Exploring a nanobody interface with a Streptomyces DUF397 protein

The target, a DUF397 domain-containing protein from Streptomyces (possibly just one domain of it): MAHERFHQGDGSARYEGPATVVFPDGREAAVIASLMLRLDPSTVPDFSYDRHSTWGGSLTLAGDDEVDLFDAAPGILRLPDGRVGSFMATSGPREAGCSGLGPAPFGQAWDH

The starting binder, a nanobody of 112 residues: EVQLVESGGGLVQAGGSLRLSCVASGIILSNNLLAWYRQPPGNERDWVATILLKILDYADSVKGRFTVSRDNAKNTLYLQMNSLEPEDTATYYCWDEEYDIWGQGTLVTVSS

A model of the two together, with the target as the first chain:
């Protein structure tokens, strides 16, 4: 039940739904992501790691996994449709802030 | 000028192996999130593998058969494909997250 919404008025986009976190040690964890892509960093609080991040939000473990989301430093965030992005977790263990390190893996259609 | 150029595709029998290369010019790959995608004939583009620093991630359909790697001295991303199956037939593309740039693709055809 992934939902990707684009707010035409401000150019922001949101992603609400399942995702997978890949940790530096190669382990994976299923999460529910609540993410926002912003056009203007001044309209959204700075994420704790990277003040130039254009996207971020929260990740919550979807089950009783024995992982610490804070170990995603950095991590790969993989969406169900195969879009991927890099991020830094800013807290844990079961809920984490998420600060994007590159472009958001959501909010744009595929273009090739 | 910035570009990615894939090579190494071709016709191979089921069970065979190929190594794809993606050579970058105008950008440095070393710390970027890099990925391989493939587009089977008449189908949507599917994610195959991702590399971020030492973190490796693979689609379930290729896990154990494909290996992604990077040679920083040659500024090249690789995909080693072993135990190829007819379902692996597709045009393979490399992608650099940082610059949101794709290569032109290299065709892999696996005959039964």
């Amino acid at each position: 039940m992934a939902h990707e919404r684009f707010h035409q008025g401000d150019g922001s986009a949101r992603y609400e739904g399942p995702a997978t976190v890949v940790f530096p040690d190669g382990r994976e964890a299923a999460v529910i992501a609540s993410l926002m892509l912003r056009l203007d960093p001044s309209t959204v609080p700075d994420f704790s790691y990277d003040r130039h991040s254009t996207w971020g939000g929260s990740l919550t473990l979807a089950g009783d996994d024995e992982v610490d989301l804070f170990d995603a430093a950095p991590g790969i965030l993989r969406l169900p449709d195969g879009r991927v992005g890099s991020f830094m977790a800013t807290s844990g263990p079961r809920e984490a802030g998420c600060s994007g390190l590159g472009p958001a893996p959501f909010g744009q259609a595929w273009d090739h | 000028e910035v570009q990615l150029v894939e090579s190494g595709g071709g016709l191979v029998q089921a069970g065979g192996s190929l190594r794809l290369s993606c050579v970058a010019s105008g950008i440095i790959l070393s710390n970027n999130l890099l990925a391989w995608y493939r587009q089977p004939p008449g189908n949507e583009r599917d994610w195959v593998a991702t590399i971020l620093l030492k973190i490796l991630d693979y689609a379930d359909s290729v896990k154990g058969r494909f290996t992604v790697s990077r040679d920083n001295a040659k500024n090249t991303l690789y995909l080693q494909m072993n135990s190829l199956e007819p379902e692996d037939t597709a045009t393979y593309y490399c992608w650099d997250e940082e610059y949101d740039i794709w290569g032109q693709g290299t065709l892999v055809t696996v005959s039964s």

Every structure and binding outcome here is a computational prediction, and none comes from an assay. Residues are numbered sequentially along each chain, without an antibody numbering scheme.

The site spans several target strands and their neighbouring loops. In the nanobody's first binding loop, CDR1, Leu33 lies across the target's Ile76, Val84, Gly85 and Ser86. CDR2 covers a nonpolar patch of Val22, Phe23, Pro24, Pro74 and Ile76, beside the charged Glu28 and Arg78. CDR3 reaches the target's Gly85, Ser86 and Pro103, while the framework meets Glu28, Arg78, Gly82, Val84 and Trp110. Each trial makes one replacement in the best nanobody so far, called the template.

If the template acquires E97P, which way does binding move? Prediction: sharply downward. In CDR3, Glu97 rests against the target's Gly85 and Pro103 and hydrogen bonds to both the backbone and side chain of Ser86. With proline, no reliable binding arrangement emerges. Proline's side chain cannot make those bonds, and its ring restricts the backbone, so it may also distort the loop.

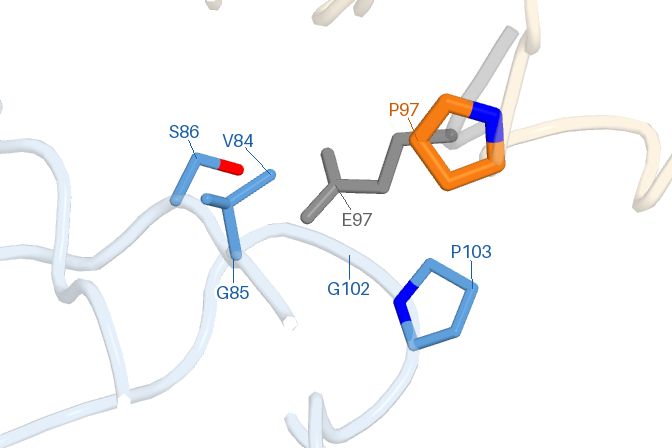
E97P overlaid on the template's pose, with the old side chain gray, the new one orange, and target Val84, Gly85, Ser86, Gly102 and Pro103 blue. The close-ups each come from a single predicted structure, whose polar contacts are dashed; the description keeps to bonds found in a majority of the models.

Does D57T make a stronger binder, a weaker binder, or no change? Prediction: a stronger binder. Asp57 in CDR2 touches the target's Val22 and forms a salt bridge with Arg78, but also sits near the negative Glu28. Threonine keeps the Val22 contact and hydrogen bonds to both charged residues, while the binder's Tyr37 gains packing against target Gly82. A neutral hydroxyl probably suits this spot because it can partner either charge without repulsion. D57T joins the template.

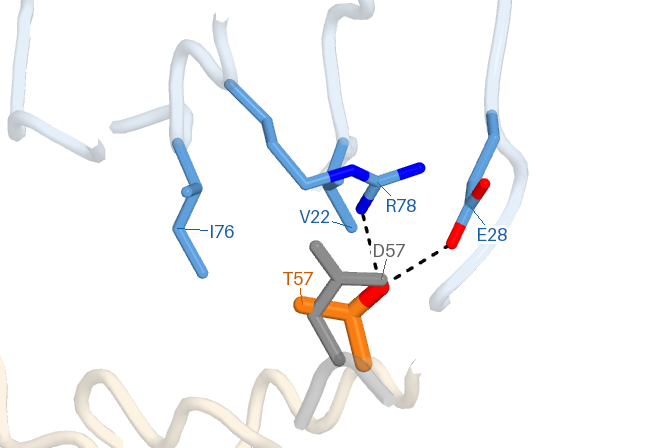
D57T with target Val22, Glu28, Ile76 and Arg78.

Is E97Y favourable or unfavourable for binding? Prediction: strongly unfavourable. The glutamate that bonds to target Ser86 gives way to a large aromatic ring, and the nanobody can no longer be placed with confidence. The ring may be too bulky for the space by the target's Gly85 and Pro103.

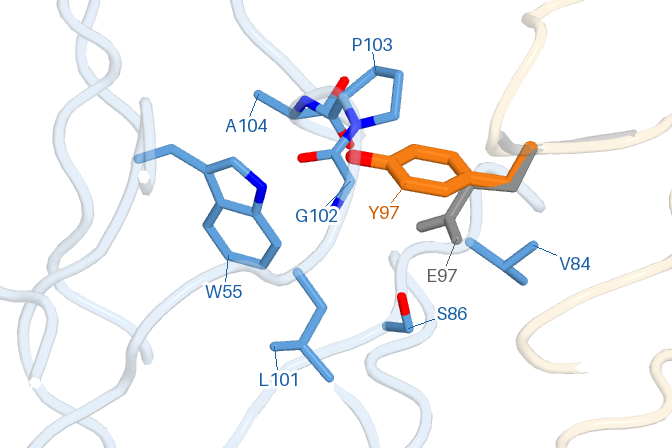
E97Y overlaid on the template's pose, near target Trp55, Val84, Ser86 and Pro103.

Where does binding go if the template takes on D100Q? Prediction: upward. Asp100 in CDR3 has no consistent contact with the target, whereas glutamine lies against the target's Pro103. Its extra methylene group plausibly supplies the reach, and losing the charge may make it easier to sit beside a nonpolar ring. The template now carries D57T and D100Q.

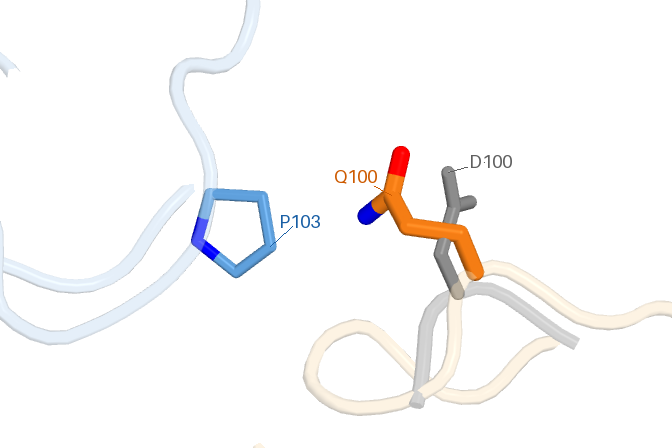
D100Q with target Pro103.

Which bin does T50V belong in: stronger, weaker or unchanged? Prediction: much weaker. Thr50 in CDR2 touches the target's Ile76, so valine, similar in shape and more hydrophobic, looks like a natural fit. Yet the variant has no dependable bound structure. The contacts do not explain this, since the lost hydroxyl shows no hydrogen bond to the target.

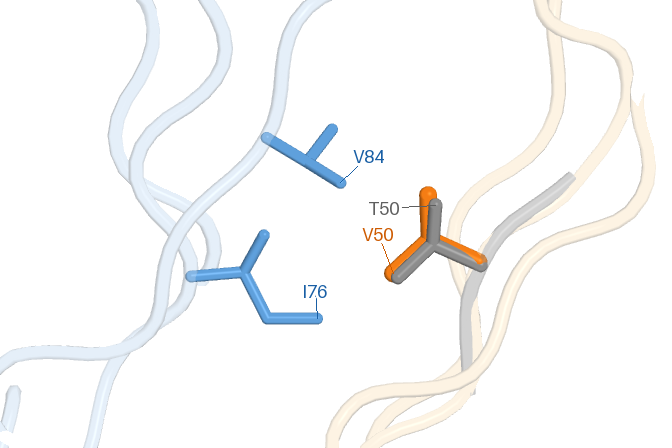
T50V overlaid on the template's pose, near target Ile76 and Val84.

Does E97N help or hurt binding? Prediction: neither; it looks neutral. The shorter asparagine loses glutamate's hydrogen bonds to target Ser86 and only grazes Val84, Gly85 and Pro103. Elsewhere, the binder's Leu52 gains contact with Ser86, while its Leu33 loses Ile76 and its Trp95 loses Val84. The Ser86 bonds therefore seem dispensable, at least with a small polar substitute. The template keeps Glu97.

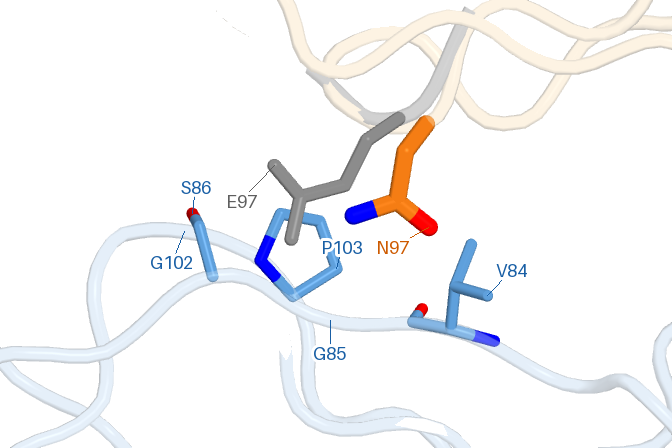
E97N with target Val84, Gly85, Ser86, Gly102 and Pro103.

Suppose the template acquires T57Y: in which direction does binding move? Prediction: steeply downward. Thr57 fits against the target's Val22 while bonding to Glu28 and Arg78, and tyrosine leaves no convincing complex. It also has a hydroxyl, but carries it at the far end of a ring, probably too far out to serve the same partners.

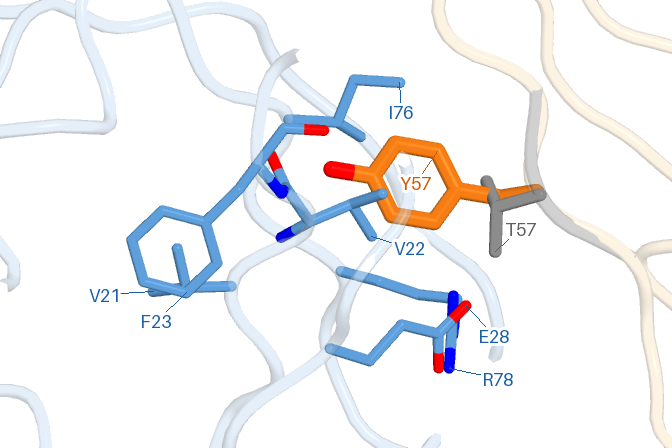
T57Y overlaid on the template's pose, near target Val22, Glu28, Ile76 and Arg78.

Is the binder stronger, weaker or the same with T50N? Prediction: far weaker. Asparagine keeps the position polar, but the threonine that touches target Ile76 is gone and the binding geometry becomes uncertain. Taken with valine, this suggests that position 50 needs threonine's branched shape and its hydroxyl together, perhaps to support the nanobody's own structure.

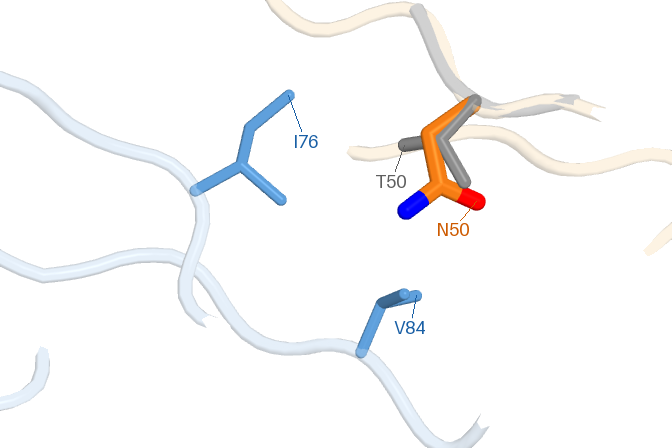
T50N overlaid on the template's pose, near target Ile76 and Val84.

Would L33A be favourable or unfavourable? Prediction: very unfavourable. Leu33 spans the target's Ile76, Val84, Gly85 and Ser86, whereas alanine merely brushes Val84, and the nanobody shifts. Its Thr50 trades target Ile76 for Val84, its Leu52 trades Pro74 for Ser86, and its Ile55 loses Phe23. A salt bridge gained between binder Lys63 and target Glu28 does not make up the difference. Leucine's bulk appears to hold the surrounding contacts in register.

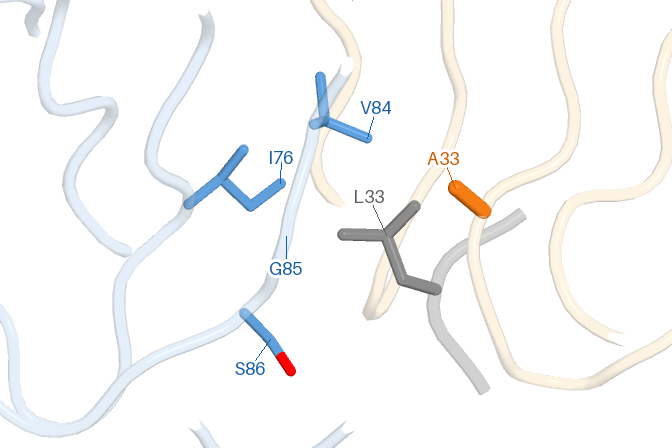
L33A with target Ile76, Val84, Gly85 and Ser86.

Which way would L33M push binding? Prediction: a long way down. Methionine retains only target Ile76 from leucine's contacts. The nanobody again shifts, separating its Thr50 from Ile76 and its Glu97 from Gly85. Hydrophobicity and similar size are apparently insufficient, and leucine's forked end may cover this surface better than a flexible, unbranched chain.

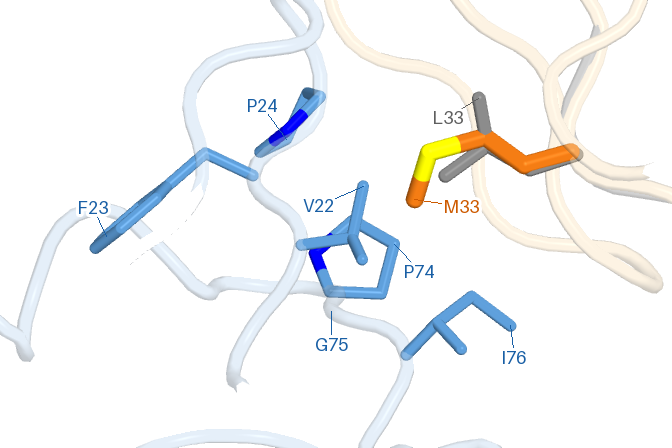
L33M with the template overlaid on the variant's pose, near target Val22, Phe23, Pro24, Pro74 and Ile76.

How should E97R be sorted: stronger binder, weaker binder, or no change? Prediction: a much weaker binder. Arginine reverses the charge and lengthens the side chain that meets target Gly85, Ser86 and Pro103, and no trustworthy placement results. Because asparagine is tolerated, losing the negative charge is unlikely to be the whole cause. Added bulk or the positive charge is more plausible.

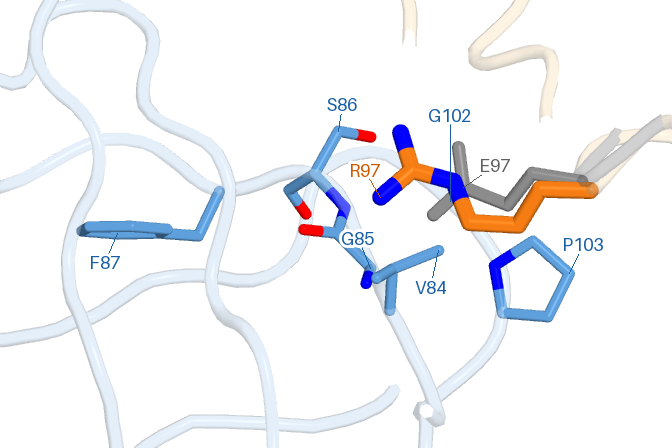
E97R overlaid on the template's pose, near target Gly85, Ser86, Phe87 and Pro103.

Does T57H work for or against binding? Prediction: heavily against. The nanobody adopts a different pose. In place of threonine's contacts with target Val22, Glu28 and Arg78, histidine touches Ile32 and Ala62 and hydrogen bonds to the Ala62 backbone. Its ring probably fits poorly at the original spot, and new contacts elsewhere need not mean a better design.

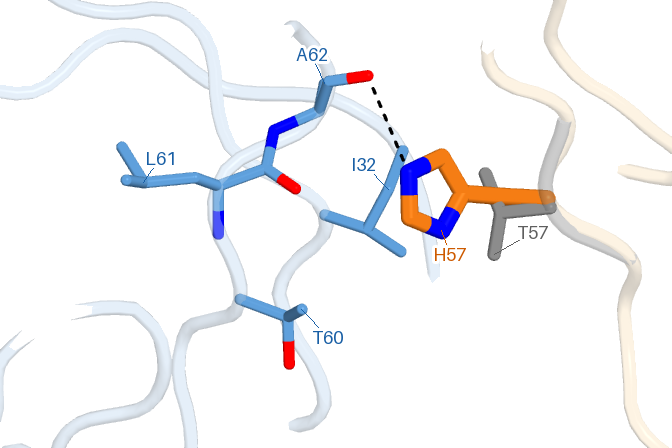
T57H with the template overlaid on the variant's pose, near target Ile32, Thr60, Leu61 and Ala62.

If L33R enters the template, where does binding head? Prediction: sharply downward. Leucine's contacts with target Ile76, Val84, Gly85 and Ser86 give way to an unresolved interface. Arginine would bring a long, charged side chain onto a largely nonpolar surface, where shedding its water is likely to be costly.

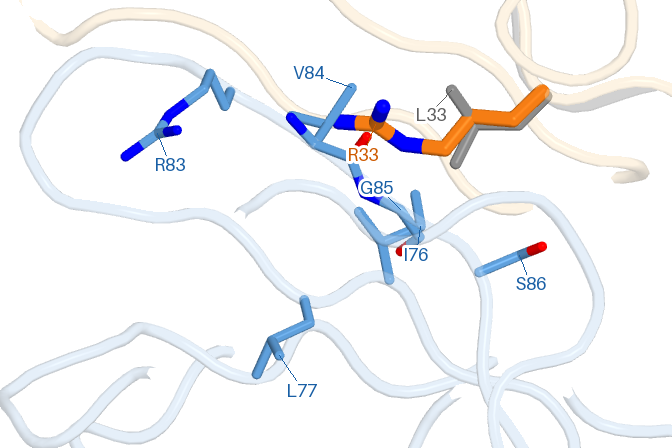
L33R overlaid on the template's pose, near target Ile76, Arg83, Val84, Gly85 and Ser86.

Does L52Y count as stronger, weaker or unchanged? Prediction: far weaker. Leu52 in CDR2 nestles against the target's Pro74 and Ile76, and the tyrosine variant finds no well-defined position on the target. A longer, rigid ring with a polar tip may be more than this patch can accommodate.

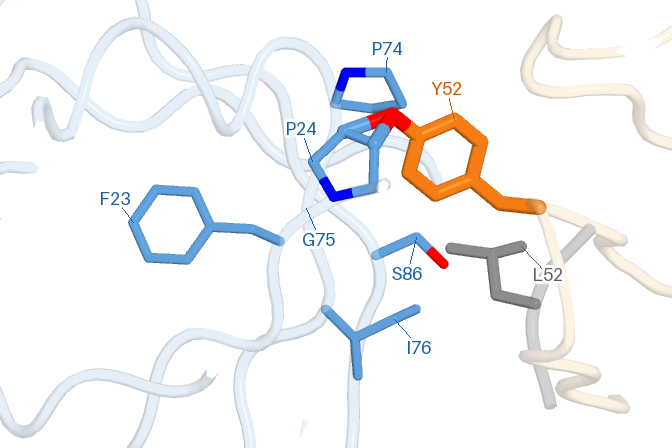
L52Y with target Phe23, Pro24, Pro74, Gly75, Ile76 and Ser86.

Is I55Y a favourable or an unfavourable replacement? Prediction: highly unfavourable. In the template, Ile55 of CDR2 sits among the target's Val22, Phe23, Pro24, Pro74 and Ile76. Tyrosine yields no reliable complex. Compact, branched isoleucine seems to match this nonpolar cluster in a way that a large flat ring cannot.

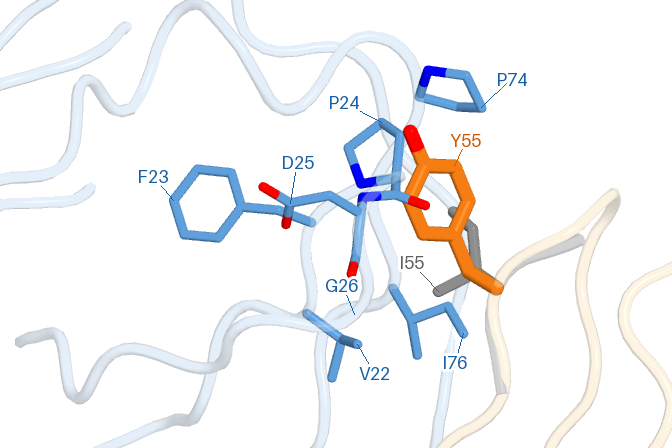
I55Y overlaid on the template's pose, near target Val22, Phe23, Pro24, Pro74 and Ile76.

With T57L in the template, does binding rise, fall or stay flat? Prediction: it falls steeply. Leucine might suit the target's Val22, but its side chain cannot replace threonine's hydrogen bonds to Glu28 and Arg78, and no credible pose emerges. Together with aspartate, tyrosine and histidine, it points to a preference for something small, polar and uncharged.

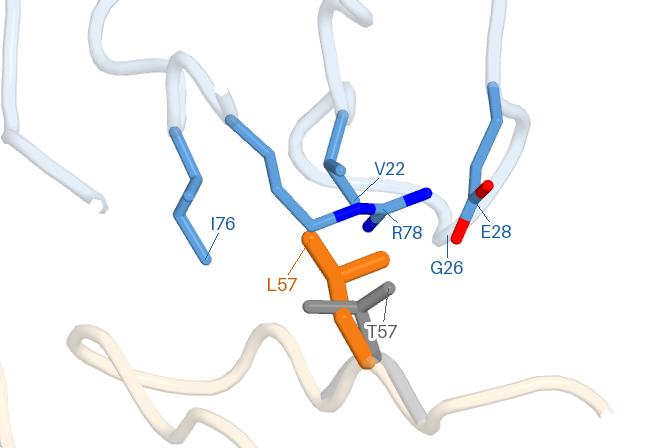
T57L overlaid on the template's pose, near target Val22, Glu28, Ile76 and Arg78.

Which bin takes Q100V: stronger binder, weaker binder, or no change? Prediction: a weaker binder. Valine touches the target's Pro103, as glutamine does, so that contact alone does not explain the difference. Glutamine's length or polar amide may suit this part of CDR3 better, and the template keeps it.

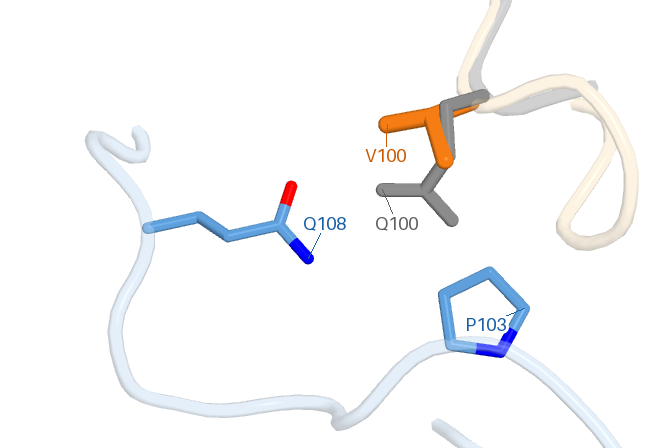
Q100V with target Pro103 and Gln108.

The best design carries D57T and D100Q. Its interface is modelled with confidence, and it is predicted to bind far better than the starting nanobody.

Its sequence: EVQLVESGGGLVQAGGSLRLSCVASGIILSNNLLAWYRQPPGNERDWVATILLKILTYADSVKGRFTVSRDNAKNTLYLQMNSLEPEDTATYYCWDEEYQIWGQGTLVTVSS

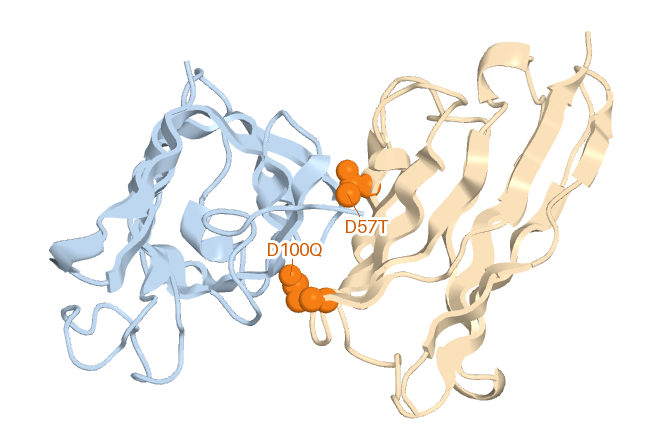
The whole final complex, with the target pale blue, the binder pale orange, and the side chains from D57T and D100Q as orange spheres.

For this target, the predictions favour branched aliphatic side chains closely fitted around its Ile76. The binder's Leu33 covers the strand from Val84 to Ser86, Leu52 meets Pro74, and Ile55 reaches Val22, Phe23 and Pro24. Beside them, position 50 prefers threonine to either valine or asparagine. The binder's Tyr37, Arg45, Trp47, Leu53, Trp95 and Trp102 complete the modelled interface, though no trial tests them.

Around that core, the predictions favour polar side chains of the appropriate size: threonine at 57 to bridge the target's Glu28 and Arg78, glutamine at 100 against Pro103, and glutamate or asparagine at 97. They argue against tyrosine at 52, 55, 57 or 97, arginine at 33 or 97, histidine or leucine at 57, proline at 97, and aspartate or valine at 100. Shrinking Leu33, or even exchanging it for methionine, is also expected to cost a great deal of binding.